Target, a glutaredoxin family protein: MSEITLTLIGKPGCHLCDDAEAVVATVVKALPEQNIAVEELSIEDDKELFDSYWDQIPVLLINGKVHNYWRIDPERLTTALKELS

Starting minibinder, 81 residues: DNAAAYFDLFKKYRDLSDAFYDFAYEVESISPSDARALRRAQRRSARRARRLAGRYRSRNARRLYRFLARIMRRIVRRILN

Structure prediction before any mutation:
Amino acid sequence: MSEITLTLIGKPGCHLCDDAEAVVATVVKALPEQNIAVEELSIEDDKELFDSYWDQIPVLLINGKVHNYWRIDPERLTTALKELS
Amino acid sequence: DNAAAYFDLFKKYRDLSDAFYDFAYEVESISPSDARALRRAQRRSARRARRLAGRYRSRNARRLYRFLARIMRRIVRRILN
């Protein structure tokens, strides 16, 4: 079973980012049989991330590919993760 | 766009940049068909950003405010399209 990496790009103080973090946590907990790693990155720490995503955060990447900008639909994320396993 | 020119300004004037993300949060809860509510949120957020920028008495804070206000208008236009 390959590890799936979820990368959530955001920043401190961003309410949409806080909501996205909660959605990701909930979905991952509901899929305990999957090997999922979650990493969080901030546009404040990386100029390339800022340049790419500053007005689109939160951004969720699945294995390095953009899944969503701004809002994360928990059902759509769950479906995407099940299709990778 | 020239987002790289604003990287340091976003960190320096954090309360101003936070006003933009508060705008994004408010707008996400508004129906994309409710033009009046979206424009009201955009104008309120731009006015708040202007007041915050004014506190710094800084050309760079004013420049960041103008940039953010332009982007807020663009976001609302895209939602309404």

The site combined exposed hydrophobic side chains of the target (L16, F50, W54, I57, W70) with acidic residues (E44, D46, D51, D55) and basic ones (K11, K47, R71). The binder met it with helices 1, 2 and 4. Nothing here was measured, and every structure and outcome is a computed prediction.

The first variant was D18N+E28Q+I71A. Binder D18 had formed a salt bridge with target K11, E28 had rested against target L16 and W70, and I71 against target W54. After these mutations, the predicted affinity was higher, and all were kept. N18 hydrogen-bonded to target K11, and the smaller A71 still reached W54. Q28 added hydrogen bonds to target R71, a plausible source of the gain, although no mutation was tested alone.

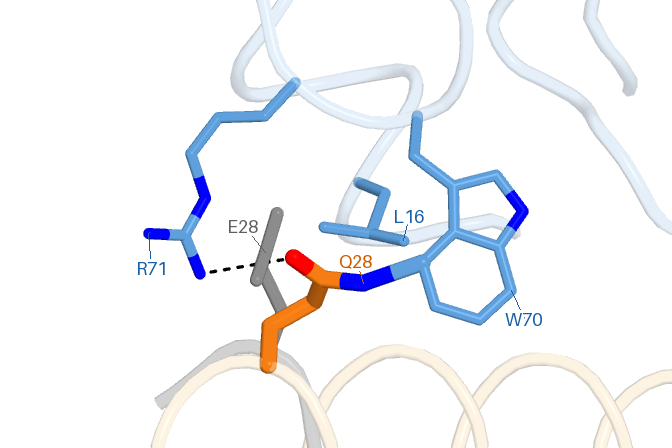
E28Q beside target L16, W70 and R71, with the old side chain gray, the new one orange and the target blue. In every panel, a dashed line is a polar contact in that particular model; some don't hold up in repeat predictions, and the text doesn't count them.

In F10G+V27I+N60D, only F10 had held a steady contact, lying against target F50 and W54. This binder was predicted to bind more strongly and became the running best. G10 and D60 made no lasting contact, but the longer I27 reached target W70. Binder A4 gained contact with target K47 and a backbone hydrogen bond to D51, and binder K11 bonded to the backbone of target E44, while Q28 lost its backbone bond to R71. Removing the ring may have let helix 1 settle differently.

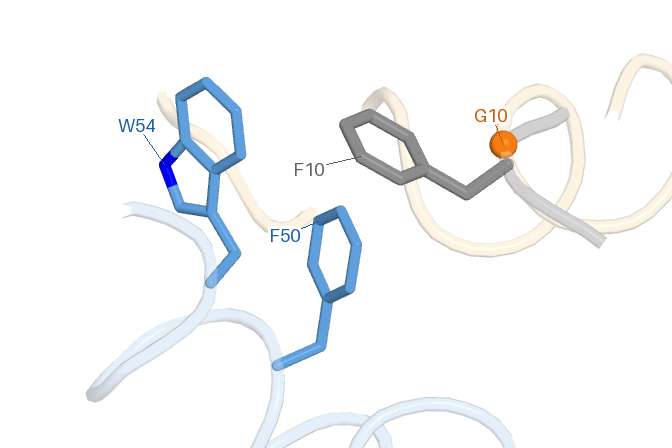
F10G near target F50 and W54.

A4M+F7L+F20I altered A4, next to target K47 and D51; F7, lying across E44, D46, K47 and F50; and F20, against W54 and D55. The variant performed far worse than the running best in the prediction. M4 lacked the backbone bond to D51, L7 lost D46, and I20 lost D55. Despite new contacts with target G13 and C14, binder L68 left W54 and binder R74 lost a salt bridge to D55. Branched side chains probably covered these surfaces less well than flat rings.

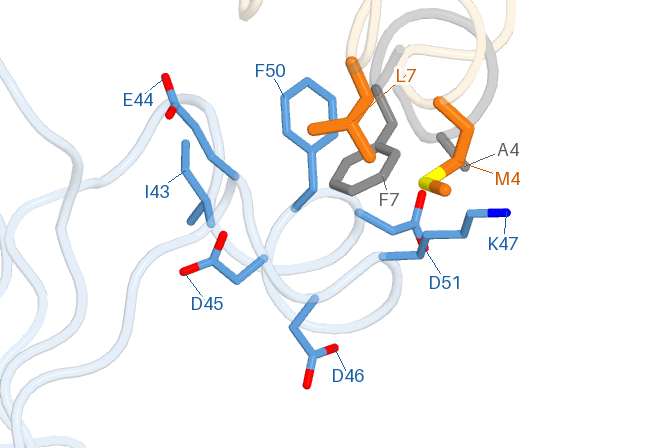
F7L and A4M beside target E44, D46, K47, F50 and D51.

L16V+S17I+Y65R changed binder residues that had no steady hold on the target. The change increased the binder's predicted affinity and was carried forward. V16 and R65 stayed out of contact, and binder K11 lost its bond to the E44 backbone. I17, however, packed against target F50, suggesting a benefit from replacing a small polar group with a hydrocarbon beside that ring.

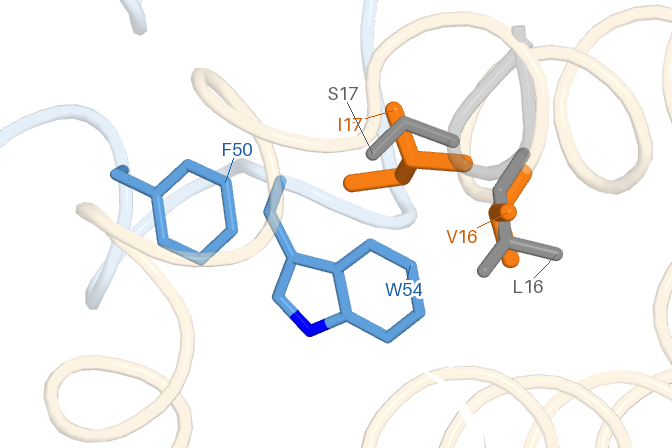
S17I and L16V, shown with target F50 and W54.

Next came A3H+R14P+F20Y. Binder A3 had nestled against target F50, D51 and W54, R14 had paired with E44, and F20 had covered W54 and D55. After these mutations, the modelled affinity was lower. H3 and Y20 hydrogen-bonded to the backbones of D51 and D55, respectively, but H3 lost F50 and P14 made no steady contact. The missing salt bridge and proline's tendency to disrupt helices may have outweighed the new bonds.

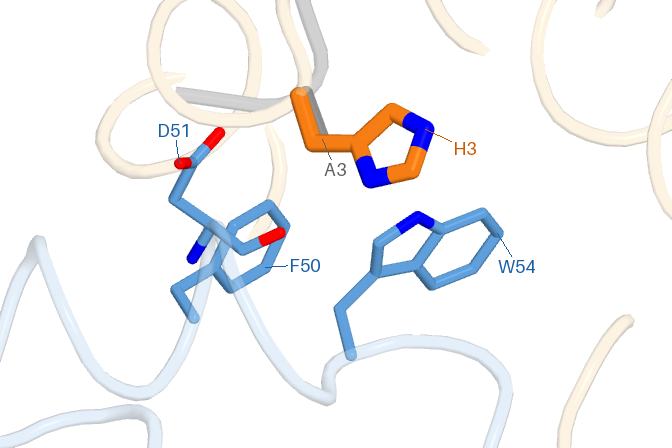
A3H beside target F50, D51 and W54.

V16L+N18D+A71K restored two starting residues and replaced the alanine touching target W54. Binder V16 had been out of contact, and N18 had bonded to target K11. This binder was expected to bind far more weakly than the running best. L16 stayed clear of the target, D18 regained its salt bridge and K71 formed one with target D55, but binder Y6 lost contact with F50. A charged lysine may have been poorly suited to the surface of W54, where isoleucine and alanine had both fitted.

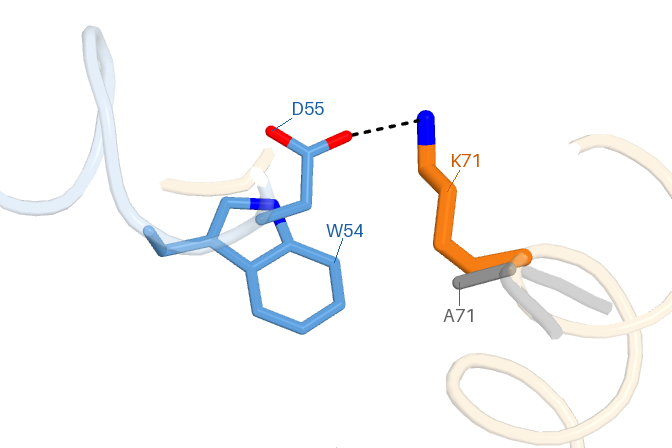
A71K beside target W54 and D55.

A3V+F20N+Y21N involved A3 and F20, both touching target W54, and Y21, which lay against target K11, W54 and I57 and hydrogen-bonded to the W54 backbone. The variant performed far worse in the prediction, and no reliable binding arrangement emerged. Small polar amides probably could not replace the nonpolar surface of the adjacent rings.

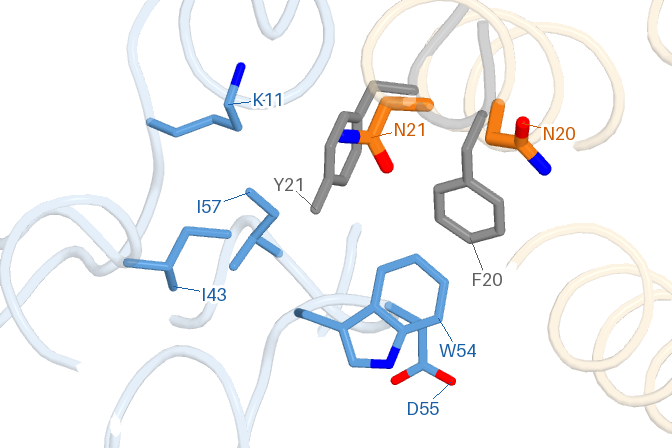
Y21N and F20N, overlaid on the earlier design's pose, with target K11, W54, D55 and I57.

In A4K+I17A+N18E, the original residues had met target K47 and D51 (A4), F50 (I17) and K11 (N18). The change decreased the computed affinity. K4 formed a salt bridge with target E48 but lacked the backbone bond to D51. A17 no longer reached F50, E18 only grazed target K11, and binder R14 lay near that same positive charge. The loss was consistent with a useful role for I17, without isolating it.

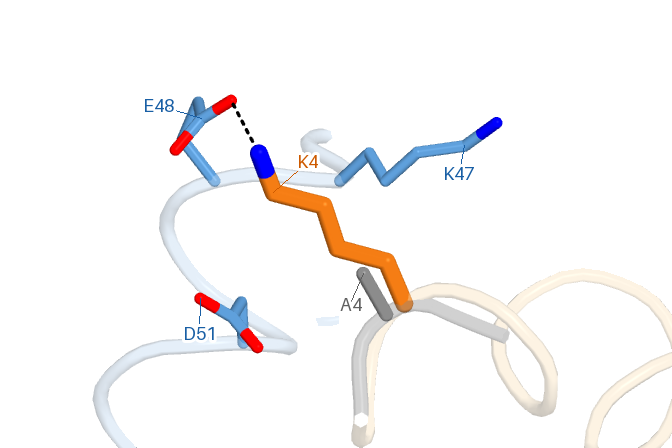
A4K with target K47, E48 and D51.

N18D+Y21R+R74N replaced the hydrogen-bond partner of target K11, the tyrosine against K11, W54 and I57, and the arginine paired with target D55. After these mutations, the predicted affinity was far lower, and the binder could not be placed with confidence. D18 had been compatible with the starting complex, so the likelier causes were the removal of the D55 salt bridge and the exchange of a ring for a positive charge near target K11.

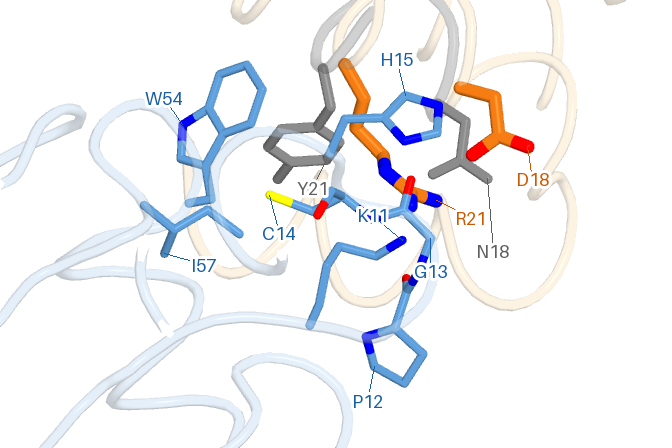
Y21R and N18D, overlaid on the earlier design's pose, with target K11, H15, W54 and I57.

Y6F+Y21W+Y25D changed binder tyrosines that had touched target F50 (Y6), K11, W54 and I57 (Y21), and H15 and L16 (Y25). This binder was predicted to bind far more weakly than the running best. F6 only brushed F50, and D25 lost H15. W21 kept the backbone hydrogen bond and reached target I43, but no longer packed against W54. The larger ring may have fitted poorly, and aspartate offered little surface to cover target L16.

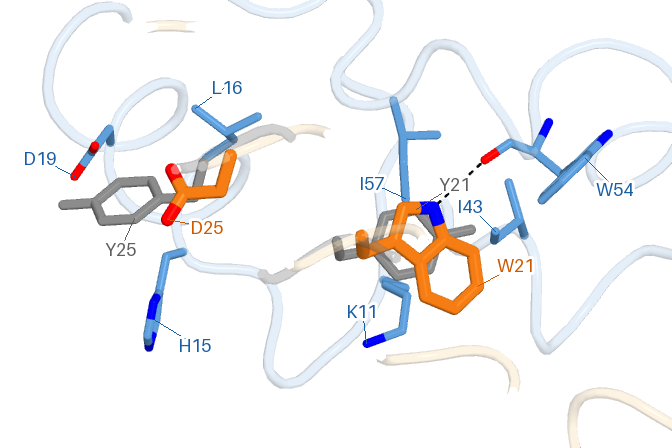
Y21W and Y25D with target K11, H15, L16, I43, W54 and I57.

N2H+A3K+Y21W paired the same replacement of Y21 with mutations at N2, which had skimmed target D51, and A3, which had sat against F50, D51 and W54. In the prediction, the variant performed far worse than the running best. This time W21 retained the tyrosine's contacts and added I43. However, H2 had no steady partner, K3 scarcely met the target, and binder A4 lost its hold on K47 and D51. The long lysine may have pushed the start of helix 1 away.

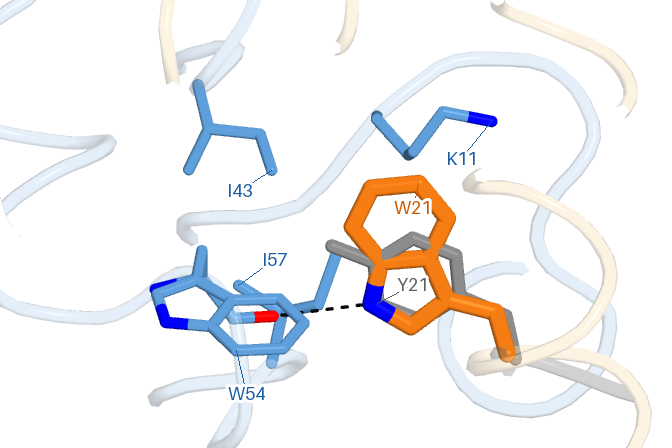
Y21W with target K11, I43, W54 and I57.

In Y6D+R14K+I75T, binder Y6 had touched target F50, R14 had paired with E44, and I75 had rested on W70. The change decreased the expected affinity. Each new residue kept the same partner, although binder A3 lost W54 and A4 no longer packed against D51. Smaller, more polar side chains probably made poorer covers for the target's aromatic rings.

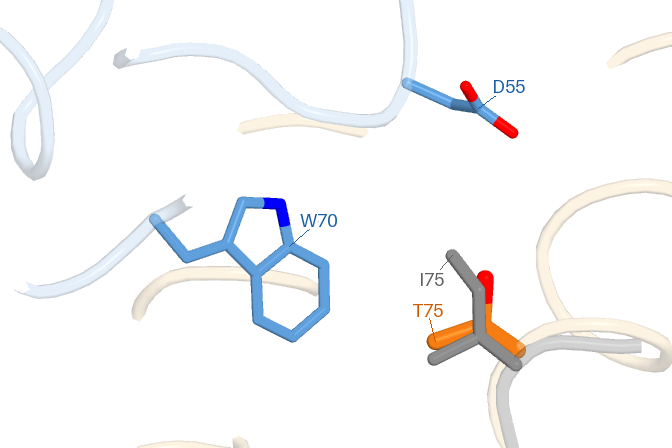
I75T near target D55 and W70.

R14Y+Y25M+F67L altered the binder's salt bridge to target E44, its tyrosine over H15 and L16, and its phenylalanine against W54. After these mutations, the predicted affinity was far lower, with no dependable docking arrangement. Losing a charge pair along with aromatic packing may have weakened several parts of the interface at once.

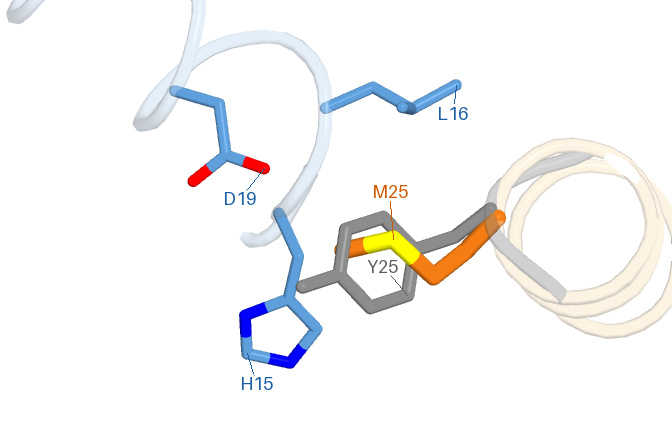
Y25M with target H15, L16 and D19.

Y6R+R14K+F20Y revisited the residues facing target F50 (Y6), E44 (R14), and W54 and D55 (F20). This binder was computed to bind far more weakly than the running best. K14 kept the salt bridge and Y20 again bonded to the D55 backbone, but R6 made only glancing contact with F50. Binder A3 lost W54 and A4 lost D51. Helix 1 had also loosened with Y6D, which suggested that a charge at position 6 was unwelcome, although both variants also carried R14K.

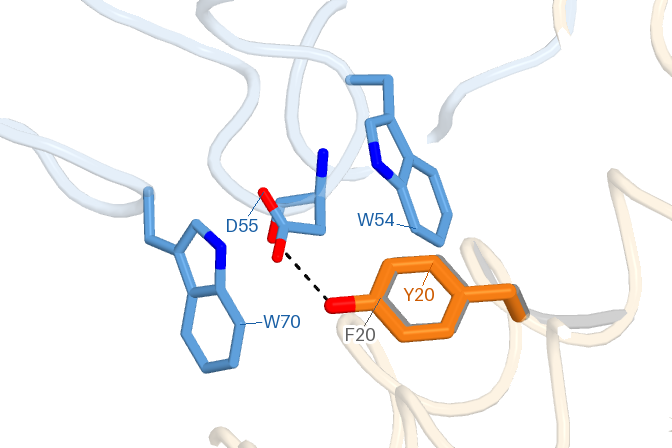
F20Y with target W54, D55 and W70.

Y6L+F20N+Y21L replaced binder rings that had lain against target F50 (Y6), W54 and D55 (F20), and K11, W54 and I57 (Y21). The variant performed far worse in the prediction and yielded no trustworthy complex. Leucine preserved hydrophobicity but lacked tyrosine's flat face and hydroxyl, and asparagine probably left W54 poorly covered.

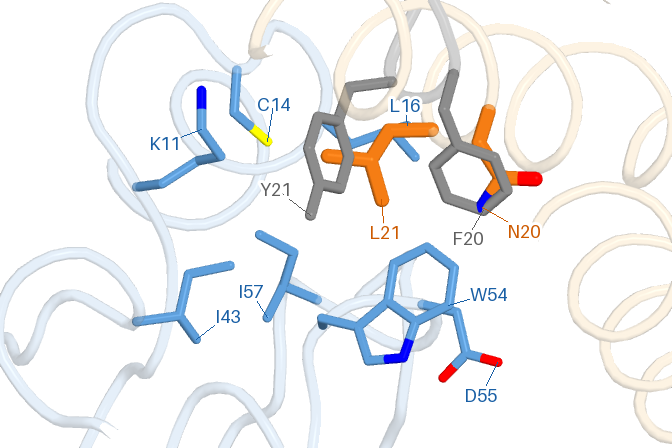
Y21L and F20N with target K11, W54, D55 and I57.

In F7E+Q28G+R74L, binder F7 had spanned target E44, D46, K47 and F50, Q28 had touched L16 and bonded to R71, and R74 had paired with D55. The change sharply decreased the predicted affinity and left the binder's position uncertain. Glutamate may have been repelled by E44 and D46, while glycine and leucine could not supply the former polar side-chain bonds.

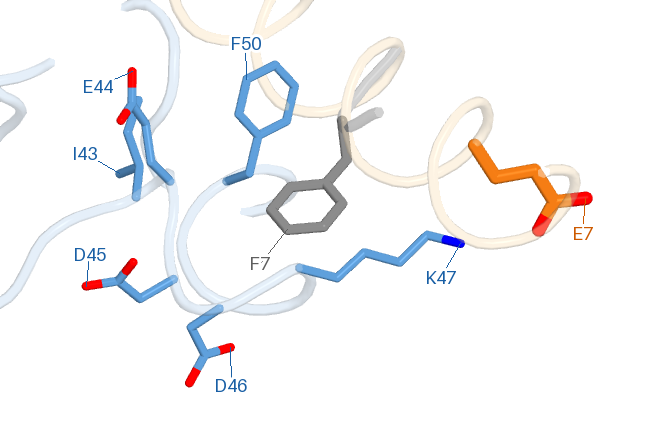
F7E, overlaid on the earlier design's pose, with target E44, D46, K47 and F50.

The best design overall combined D18N+E28Q+I71A, F10G+V27I+N60D and L16V+S17I+Y65R. It was predicted to bind far better than the starting design, with a confidently modelled interface.

Its sequence: DNAAAYFDLGKKYRDVINAFYDFAYEIQSISPSDARALRRAQRRSARRARRLAGRYRSRDARRLRRFLARAMRRIVRRILN

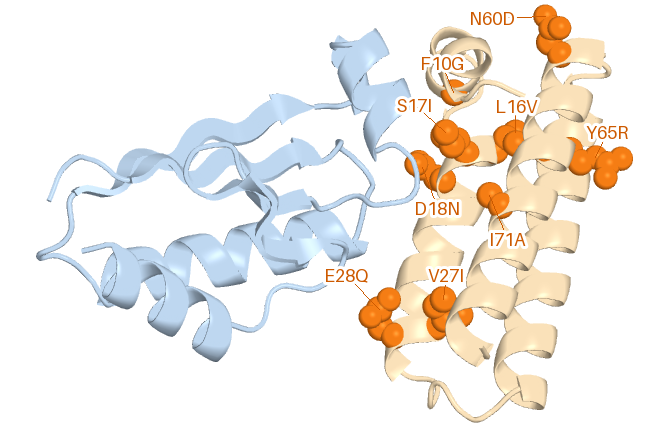
The whole final complex, with the target pale blue, the binder pale orange and side chains that differ from the start as orange spheres.

Because mutations always came in groups, the preferences of single positions remained inferences. The predictions favored nonpolar cover for the target's exposed rings: binder F20, Y21, F67, L68 and A71 around W54; Y6, F7 and I17 at F50; and A24, I27 and I75 at W70. They also favored Y25 over target H15 and L16, and small residues at binder positions 3 and 4, where helix 1 approached D51. The preferred polar partners were binder R14 for target E44, R74 for D55, N18 for K11 and Q28 for R71.

The predictions disfavored variants with bulkier residues at binder positions 3 and 4, charges at 6, 7 or 71, or replacements for R14, F20 or Y21. Y21, which combined packing with a hydrogen bond to the target backbone, was never replaced without a large predicted loss. Extra salt bridges and hydrogen bonds did not rescue variants that gave up close packing elsewhere.